# Reshaping a minibinder against a Cellvibrionales thioesterase

Target, a thioesterase from a Cellvibrionales bacterium: MGLEVSHYDGQSLSLTAPLNLNDNDKGTAFGGSLYCAAVMAGWGYFYLRCLQYNLNEGAPNIVISKSDIEYLAPVDTSIITATCSDADPVIWDGFLSRYQERGKAKVQLSATIMANIDGVEKAAVKFTGTFALIGFTSPTPII

Starting binder, 74 residues: SSSFGELQAEMLISLSEVVEKNGIGDDSETFKKKLKFFIEILQKYLDEAKKNGNKEMVKKIKKIIKKLIKELKQ

Co-folded model of the target and the binder:
């Protein structure tokens, strides 16, 4: 699907994918590709946060336990862009505390795909996912 | 193979490039440990790509592994 990181600043992660690899017969993005771009924006952001906090010891598993997606408008831009941003850094303090105590923790992250709708940039896709880091009780991951 | 596994491989390639180019605020020894970690993970995805006959993915993963090894030696 051609997924690449286009931006990361420690506060947000943006991924791009070309429309021409991810289109339907109507010149808009396939819904499955929009879901993958959004969930991977969340996954990639979560992964980089874990690395930033040095939580990669013992090869912990990342699990996506819940997701919700809203398809609000078609996406016909030549580049599909999915962005995950933190709203409040305090959520990571709680996450770190729980992980240190129990060897597992989770956080809810949101990602958005914007589109140009009638000359106005609007959210075309809204994704929310629950991402967990499991370090103490995890079996070896199958990936 | 799974299309999700290929998606994870594409993401890990791109994340390893971000870490290689910009770091994430680490000292030199911590940075090198993270490069070694990415190389190890990418080797697993390289083996899966070879098993599945995905020649384009094999080429991409080999390229980034070479970049990470070069950075590790500096």

The site on the target is largely hydrophobic. It combines a helical face, including M40, W43, G44, Y47, L48 and L51, with the N-terminal stretch from M1 to Y8, which is partly strand, and a loop carrying N54, E57, G58 and A59.

The binder approaches with two helices. From helix 1, L7, M11, L12 and L15 rest on the target's helical face, while E10, S14 and V18 follow its N-terminal stretch. From helix 2, K34 and F38 cover the region around target Y47 and L51.

All structures and binding effects here are computed, and none has been checked by experiment. Each mutant is built on, and compared with, the parent sequence, meaning the best design up to that point.

## Mutant 1: M11I and L15F

With M11I and L15F together in helix 1, predicted affinity is far lower. In the parent sequence, binder M11 lies against target L3, L15, M40 and W43, and binder L15 against W43, G44, Y47 and L48. The mutant has no reliable docked arrangement. A branched residue and a rigid ring may fit this surface poorly as a pair, but their effects cannot be separated.

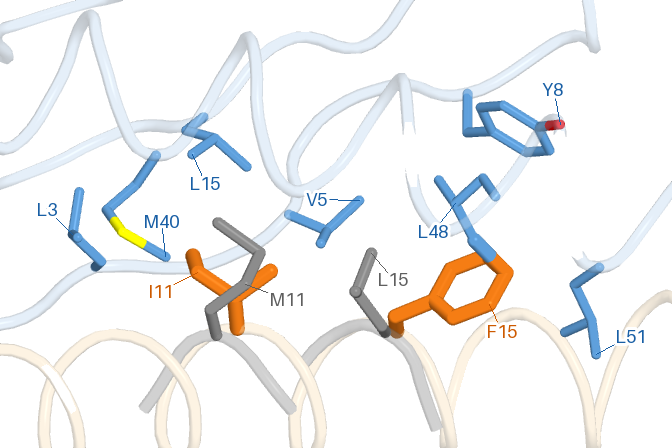
M11I and L15F near target L3, M40 and L48, with old side chains gray, new ones orange and target residues blue. Dashes in these pictures mark polar contacts in a single prediction; the text goes by what most predictions agree on, which may be fewer bonds.

## Mutant 2: I41L

I41L, in helix 2, is inferior by the score. The isoleucine only grazes target Y47, yet moving its branch point leaves the binder's placement uncertain. So light a contact does not explain the loss.

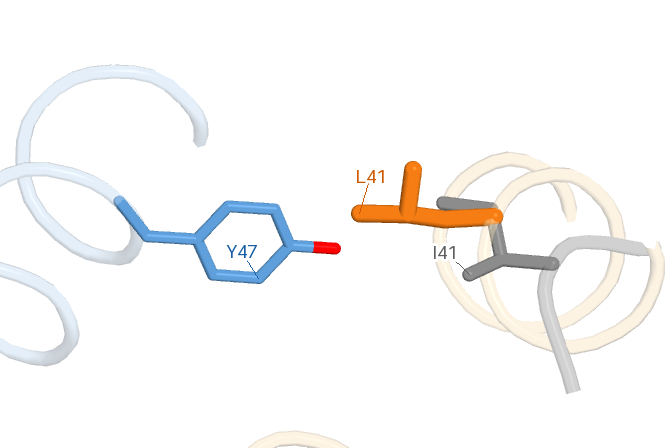
I41L beside target Y47.

## Mutant 3: F38Y and Y45F

Combining F38Y and Y45F in helix 2 gives much lower predicted affinity. Binder F38 sits on target Y47 and L51, whereas Y45 merely brushes target I143. No dependable complex emerges. Putting a hydroxyl into the nonpolar contact at 38 is a plausible cost, although Y45F may contribute.

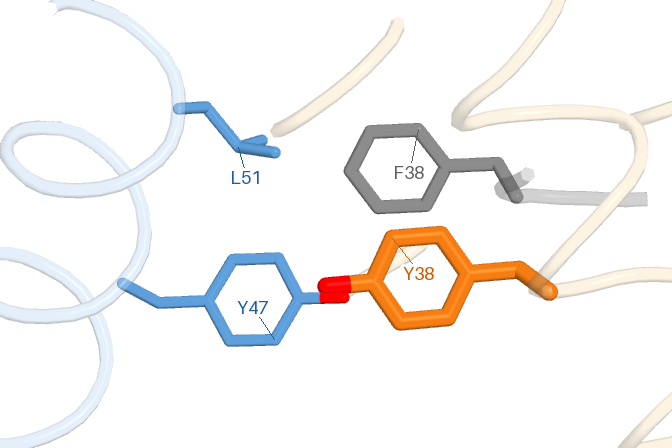
F38Y near target Y47 and L51, with the mutant laid onto the earlier design's pose.

## Mutant 4: T30Y

Predicted affinity is lower for T30Y. This helix 2 threonine sits at the margin, just reaching target N54. With the much larger tyrosine, the model finds no convincing binding position, and the old contact offers little explanation.

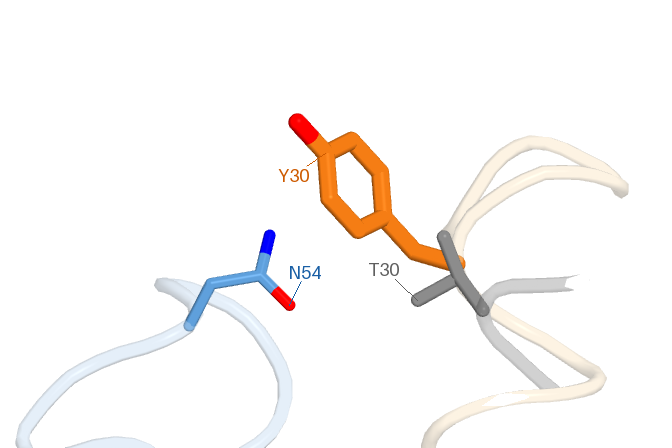
T30Y next to target N54.

## Mutant 5: K33R and F37A

The helix 2 pair K33R and F37A is superior by the score. Binder K33 has no consistent partner, but R33 lies against target N54 and hydrogen-bonds to it and to the backbone of target L51. Arginine's guanidinium offers several donors, which suits this polar rim. F37 only skims target Y47, and A37 stays in light contact with Y47, L51 and G58.

Helix 1 also readjusts: binder Q8 gains target M40, and binder L15 trades G44 and Y47 for V5. The new hydrogen bonds are an attractive explanation, but removing the ring could matter too. Both edits enter the parent sequence.

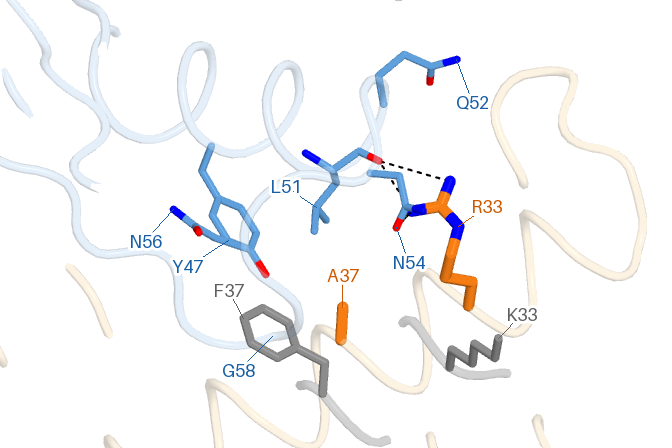
K33R and F37A with target Y47, L51, N54 and G58.

## Mutant 6: E10K, F38Y and Y45R

E10K in helix 1, with F38Y and Y45R in helix 2, leaves predicted affinity far lower. In the parent sequence, E10 is marginally in touch with target G2 and L3, and Y45 with target W43, while F38 covers Y47 and L51. The mutant cannot be placed with confidence. Tyrosine at 38 is again suspect, but two new positive charges confound the comparison.

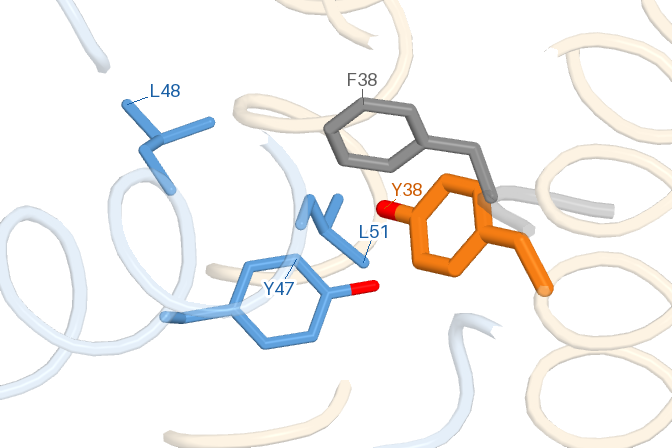
F38Y among target Y47, L48 and L51.

## Mutant 7: F38L

On its own, F38L gives higher predicted affinity. Leucine keeps the contact with target Y47 and gives up the one with L51. The gain therefore seems to reflect fit more than coverage: a medium-sized aliphatic side chain may settle against the tyrosine more comfortably than a ring does. L38 is carried forward.

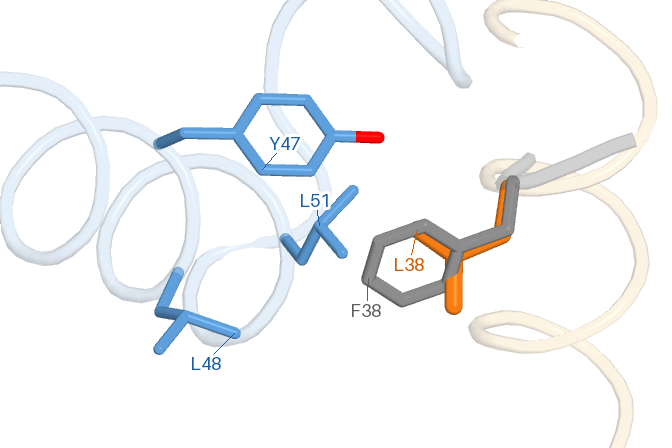
F38L facing target Y47, L48 and L51.

## Mutant 8: M11H and L38V

By the score, M11H with L38V is greatly inferior. Binder H11 retains the methionine's partners, target L15, M40, W43 and G44, and even adds a hydrogen bond to the M40 backbone. The shorter V38 leaves target Y47 for L51, and binder Q8 and L12 both lose target W43. Burying a polar imidazole may cost more than its hydrogen bond repays, and uncovering Y47 could add to the penalty.

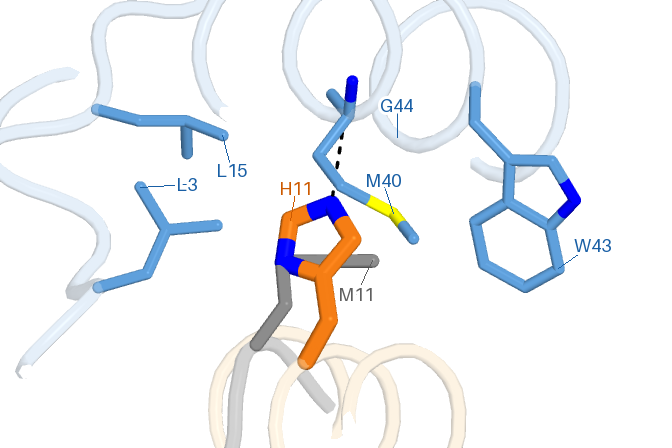
M11H surrounded by target L3, L15, M40, W43 and G44.

## Mutant 9: E40K

The charge reversal E40K, in helix 2, lowers predicted affinity. The glutamate rests on target G58. Lysine might seem a natural partner for nearby target E57, but it hardly reaches that residue and abandons G58, while binder I41 loses target A59. A looser fit against the loop, with nothing substantial in exchange, may be responsible.

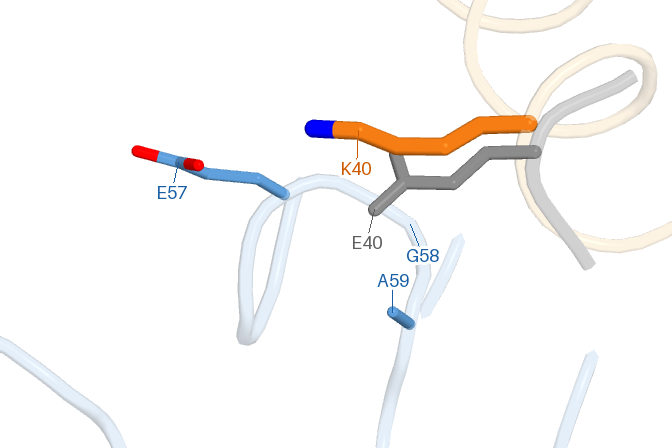
E40K alongside target E57, G58 and A59.

## Mutant 10: S14A

Predicted affinity is much lower with S14A. From helix 1, the serine nestles against target E4 and V5 and hydrogen-bonds to the V5 backbone. Alanine loses that bond and makes only glancing contact with L3 and V5, and binder L15 also slips off V5. Since the edit removes just a hydroxyl, that group probably anchors the helix to the strand.

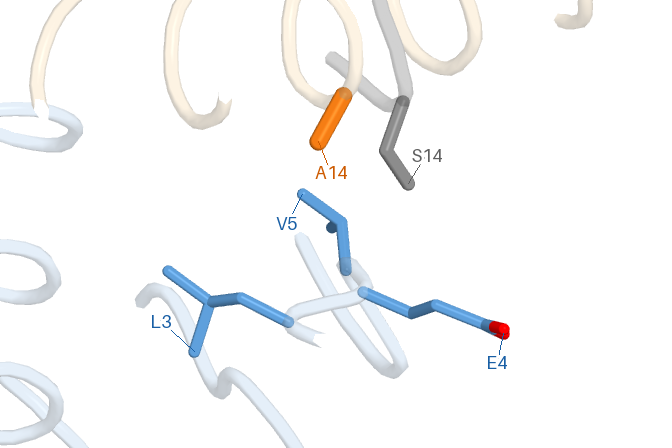
S14A against target L3, E4 and V5.

## Mutant 11: S14N and R33Q

S14N paired with R33Q is far inferior by the score. Asparagine still forms a hydrogen bond, but to the backbone of target L3 instead of V5. The shorter, neutral Q33 lets go of target N54, and binder Q8 and L12 lose target M40 and W43, respectively. Polarity alone appears insufficient at these positions, though the loss cannot be divided between them.

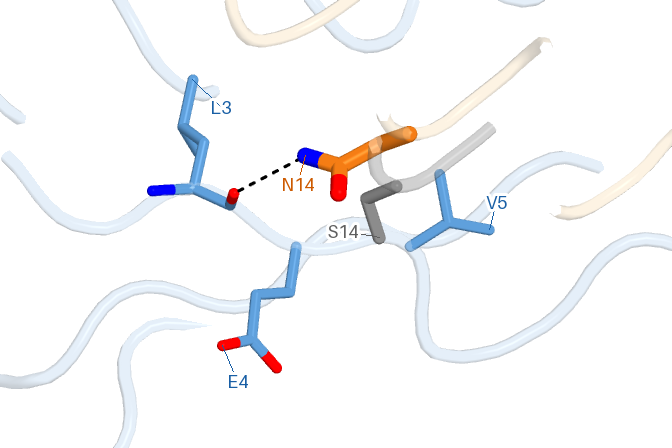
S14N near target L3, E4 and V5.

## Mutant 12: L7R, M11V and I24L

Predicted affinity is higher when L7R and M11V in helix 1 join I24L in the binder's loop. Binder L7 contacts target M1 and C36, whereas R7 spans M1, L3 and M40, presumably using its aliphatic stem. V11 sits on target L3 and M40, a smaller footprint than the methionine's. L24 keeps target Y8 but drops D9, and binder E10 gains a hydrogen bond to the target G2 backbone.

A long side chain at 7 may complement a compact one at 11, though no edit is tested alone. All three pass into the parent sequence.

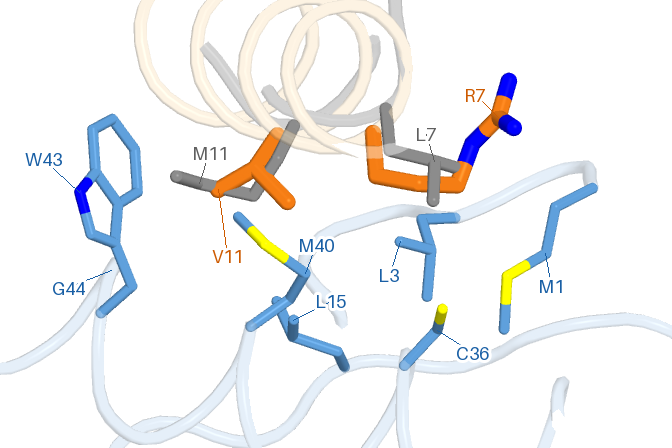
L7R and M11V with target M1, L3, C36 and M40.

## Mutant 13: E10Q, L38M and E40R

E10Q, L38M and E40R leave predicted affinity essentially unchanged. Q10 loses the hydrogen bond to target G2, while M38 reaches both target Y47 and L51. Binder E40 bonds to the target G58 backbone but lies near the like-charged E57. R40 instead bonds to the E57 backbone and rests on A59. Gains and losses may cancel, and the edits are not kept.

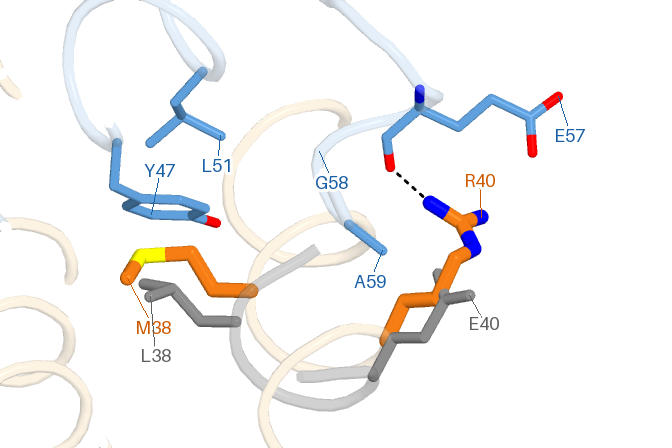
L38M and E40R with target Y47, L51, E57, G58 and A59.

## Mutant 14: V11N and L15F

The helix 1 combination of V11N and L15F has far lower predicted affinity. Binder V11 lies on target L3 and M40, and binder L15 on V5 and L48, all nonpolar partners. No trustworthy bound position remains. An amide is probably ill suited to the first patch, and phenylalanine may crowd the second, as it might in mutant 1.

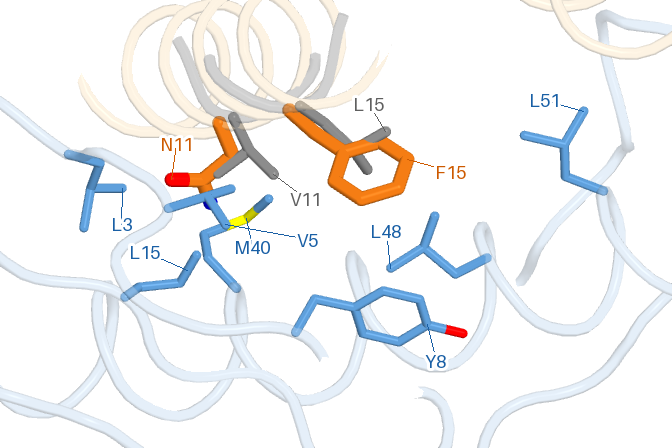
V11N and L15F near target L3, V5, M40 and L48, with the mutant laid onto the earlier design's pose.

## Mutant 15: F4G and R33M

Together, F4G and R33M are inferior by the score. Glycine removes the helix 1 ring that touches target M40 and I64, and generally favors helices less. Methionine at 33 cannot reproduce arginine's hydrogen bonds to target N54 and the L51 backbone, and only brushes N54. Either loss could account for the result.

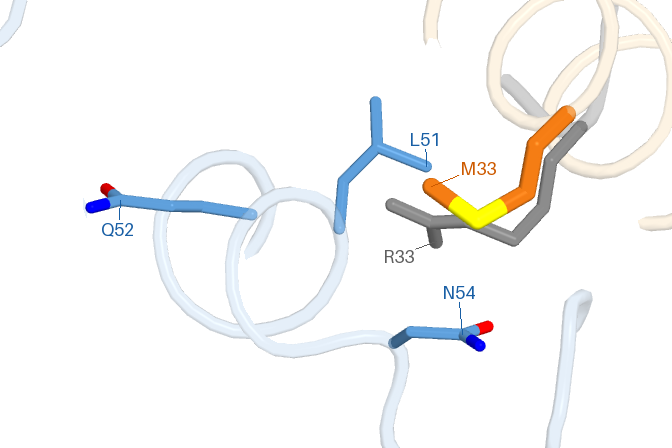
R33M beside target L51, Q52 and N54.

## Mutant 16: E10Q and E40M

With E10Q and E40M, predicted affinity stays about level. Q10 again forfeits the bond to target G2. Binder M40 removes the repulsion with target E57 but also the bond to G58, and settles on A59. Neither glutamate seems indispensable, and the parent sequence stands.

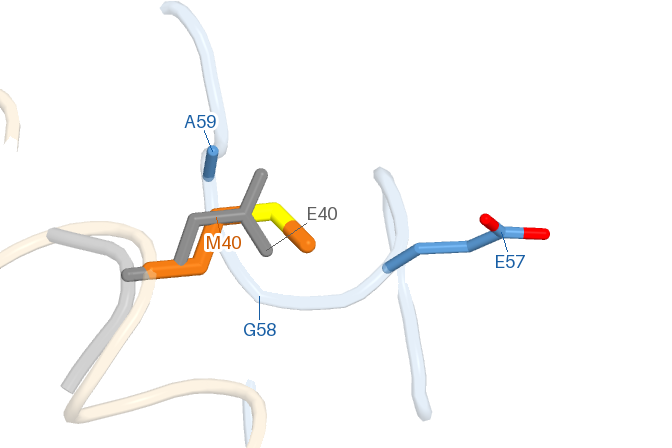
E40M by target E57, G58 and A59.

## Mutant 17: F4M and V18W

F4M and V18W, both in helix 1, yield higher predicted affinity. Binder M4 holds on to target M40 but not I64. Where V18 reaches only target V5, the broad indole of W18 lies along V5, S6, H7 and Y8. This added coverage of the strand is the likelier source of the gain, although F4M is not tested separately. Both edits are retained.

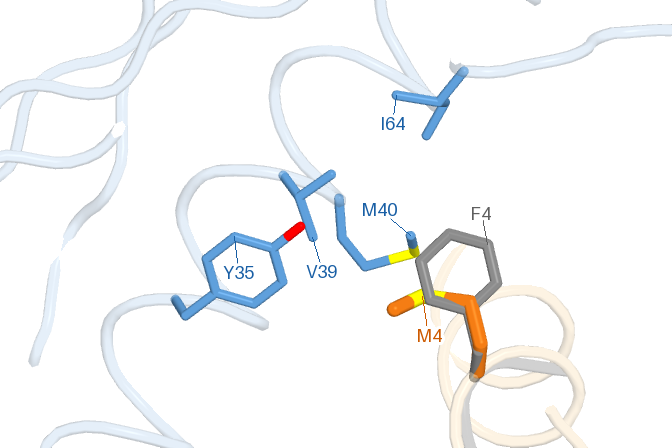
F4M with target Y35, V39, M40 and I64.

## Mutant 18: W18R, L38A and E40N

The set W18R, L38A and E40N is far inferior by the score. It replaces the indole on the target strand with a flexible charged chain, cuts back the leucine on target Y47, and alters the residue on target G58. The model yields no credible complex. Losing two hydrophobic contacts at once is a reasonable explanation, with individual contributions unresolved.

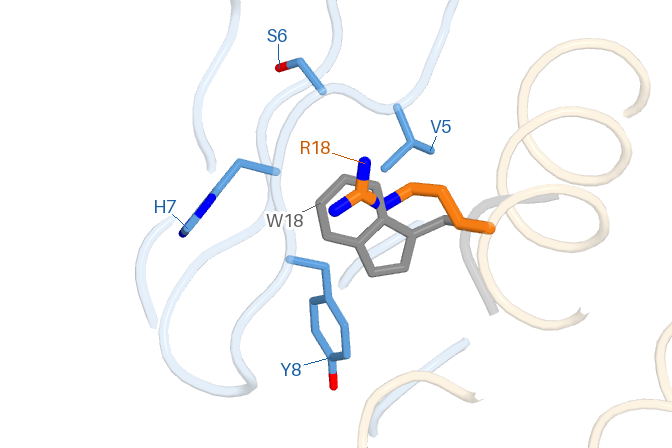
W18R along target V5, S6, H7 and Y8.

## The final design

The best design is mutant 17, which carries F4M, L7R, M11V, V18W, I24L, K33R, F37A and F38L. Its interface is modeled with confidence, and its predicted affinity is far higher than the starting binder's.

Final sequence: SSSMGERQAEVLISLSEWVEKNGLGDDSETFKRKLKALIEILQKYLDEAKKNGNKEMVKKIKKIIKKLIKELKQ

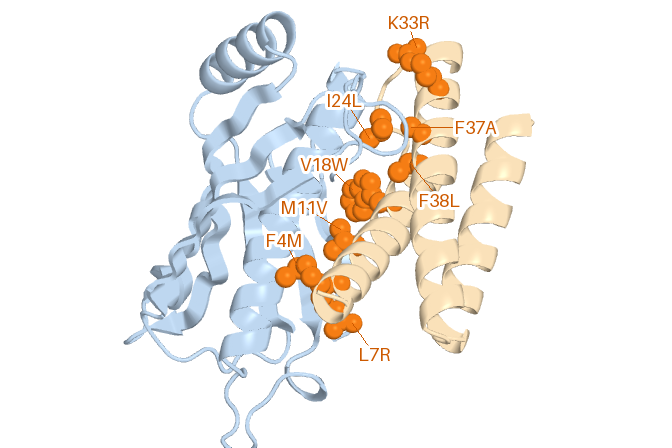
The final complex, with the target pale blue, the binder pale orange and side chains that differ from the start shown as orange spheres.

## What this target wants from a binder

Along the target's N-terminal stretch, the predictions favor serine at binder position 14, bonded to the target V5 backbone, and a broad aromatic such as W18 over the strand. Over target L3, M40, W43, Y47 and L48, they favor nonpolar packing from binder M4, V11, L12 and L15, supported by R7 and Q8. On helix 2, the preferred arrangement has L38 and I41 against target Y47, a small residue at 37, and R33 hydrogen-bonding to target N54. Binder positions 10 and 40 show some tolerance.

The predictions argue against S14A, I41L, T30Y and E40K, each unfavorable alone. On weaker evidence from combined edits, they also disfavor polar residues at 11, phenylalanine at 15, arginine at 18, glutamine or methionine at 33, and tyrosine or short side chains at 38. Overall, they favor well-fitted nonpolar side chains in the center and precisely placed hydrogen bonds at the edges.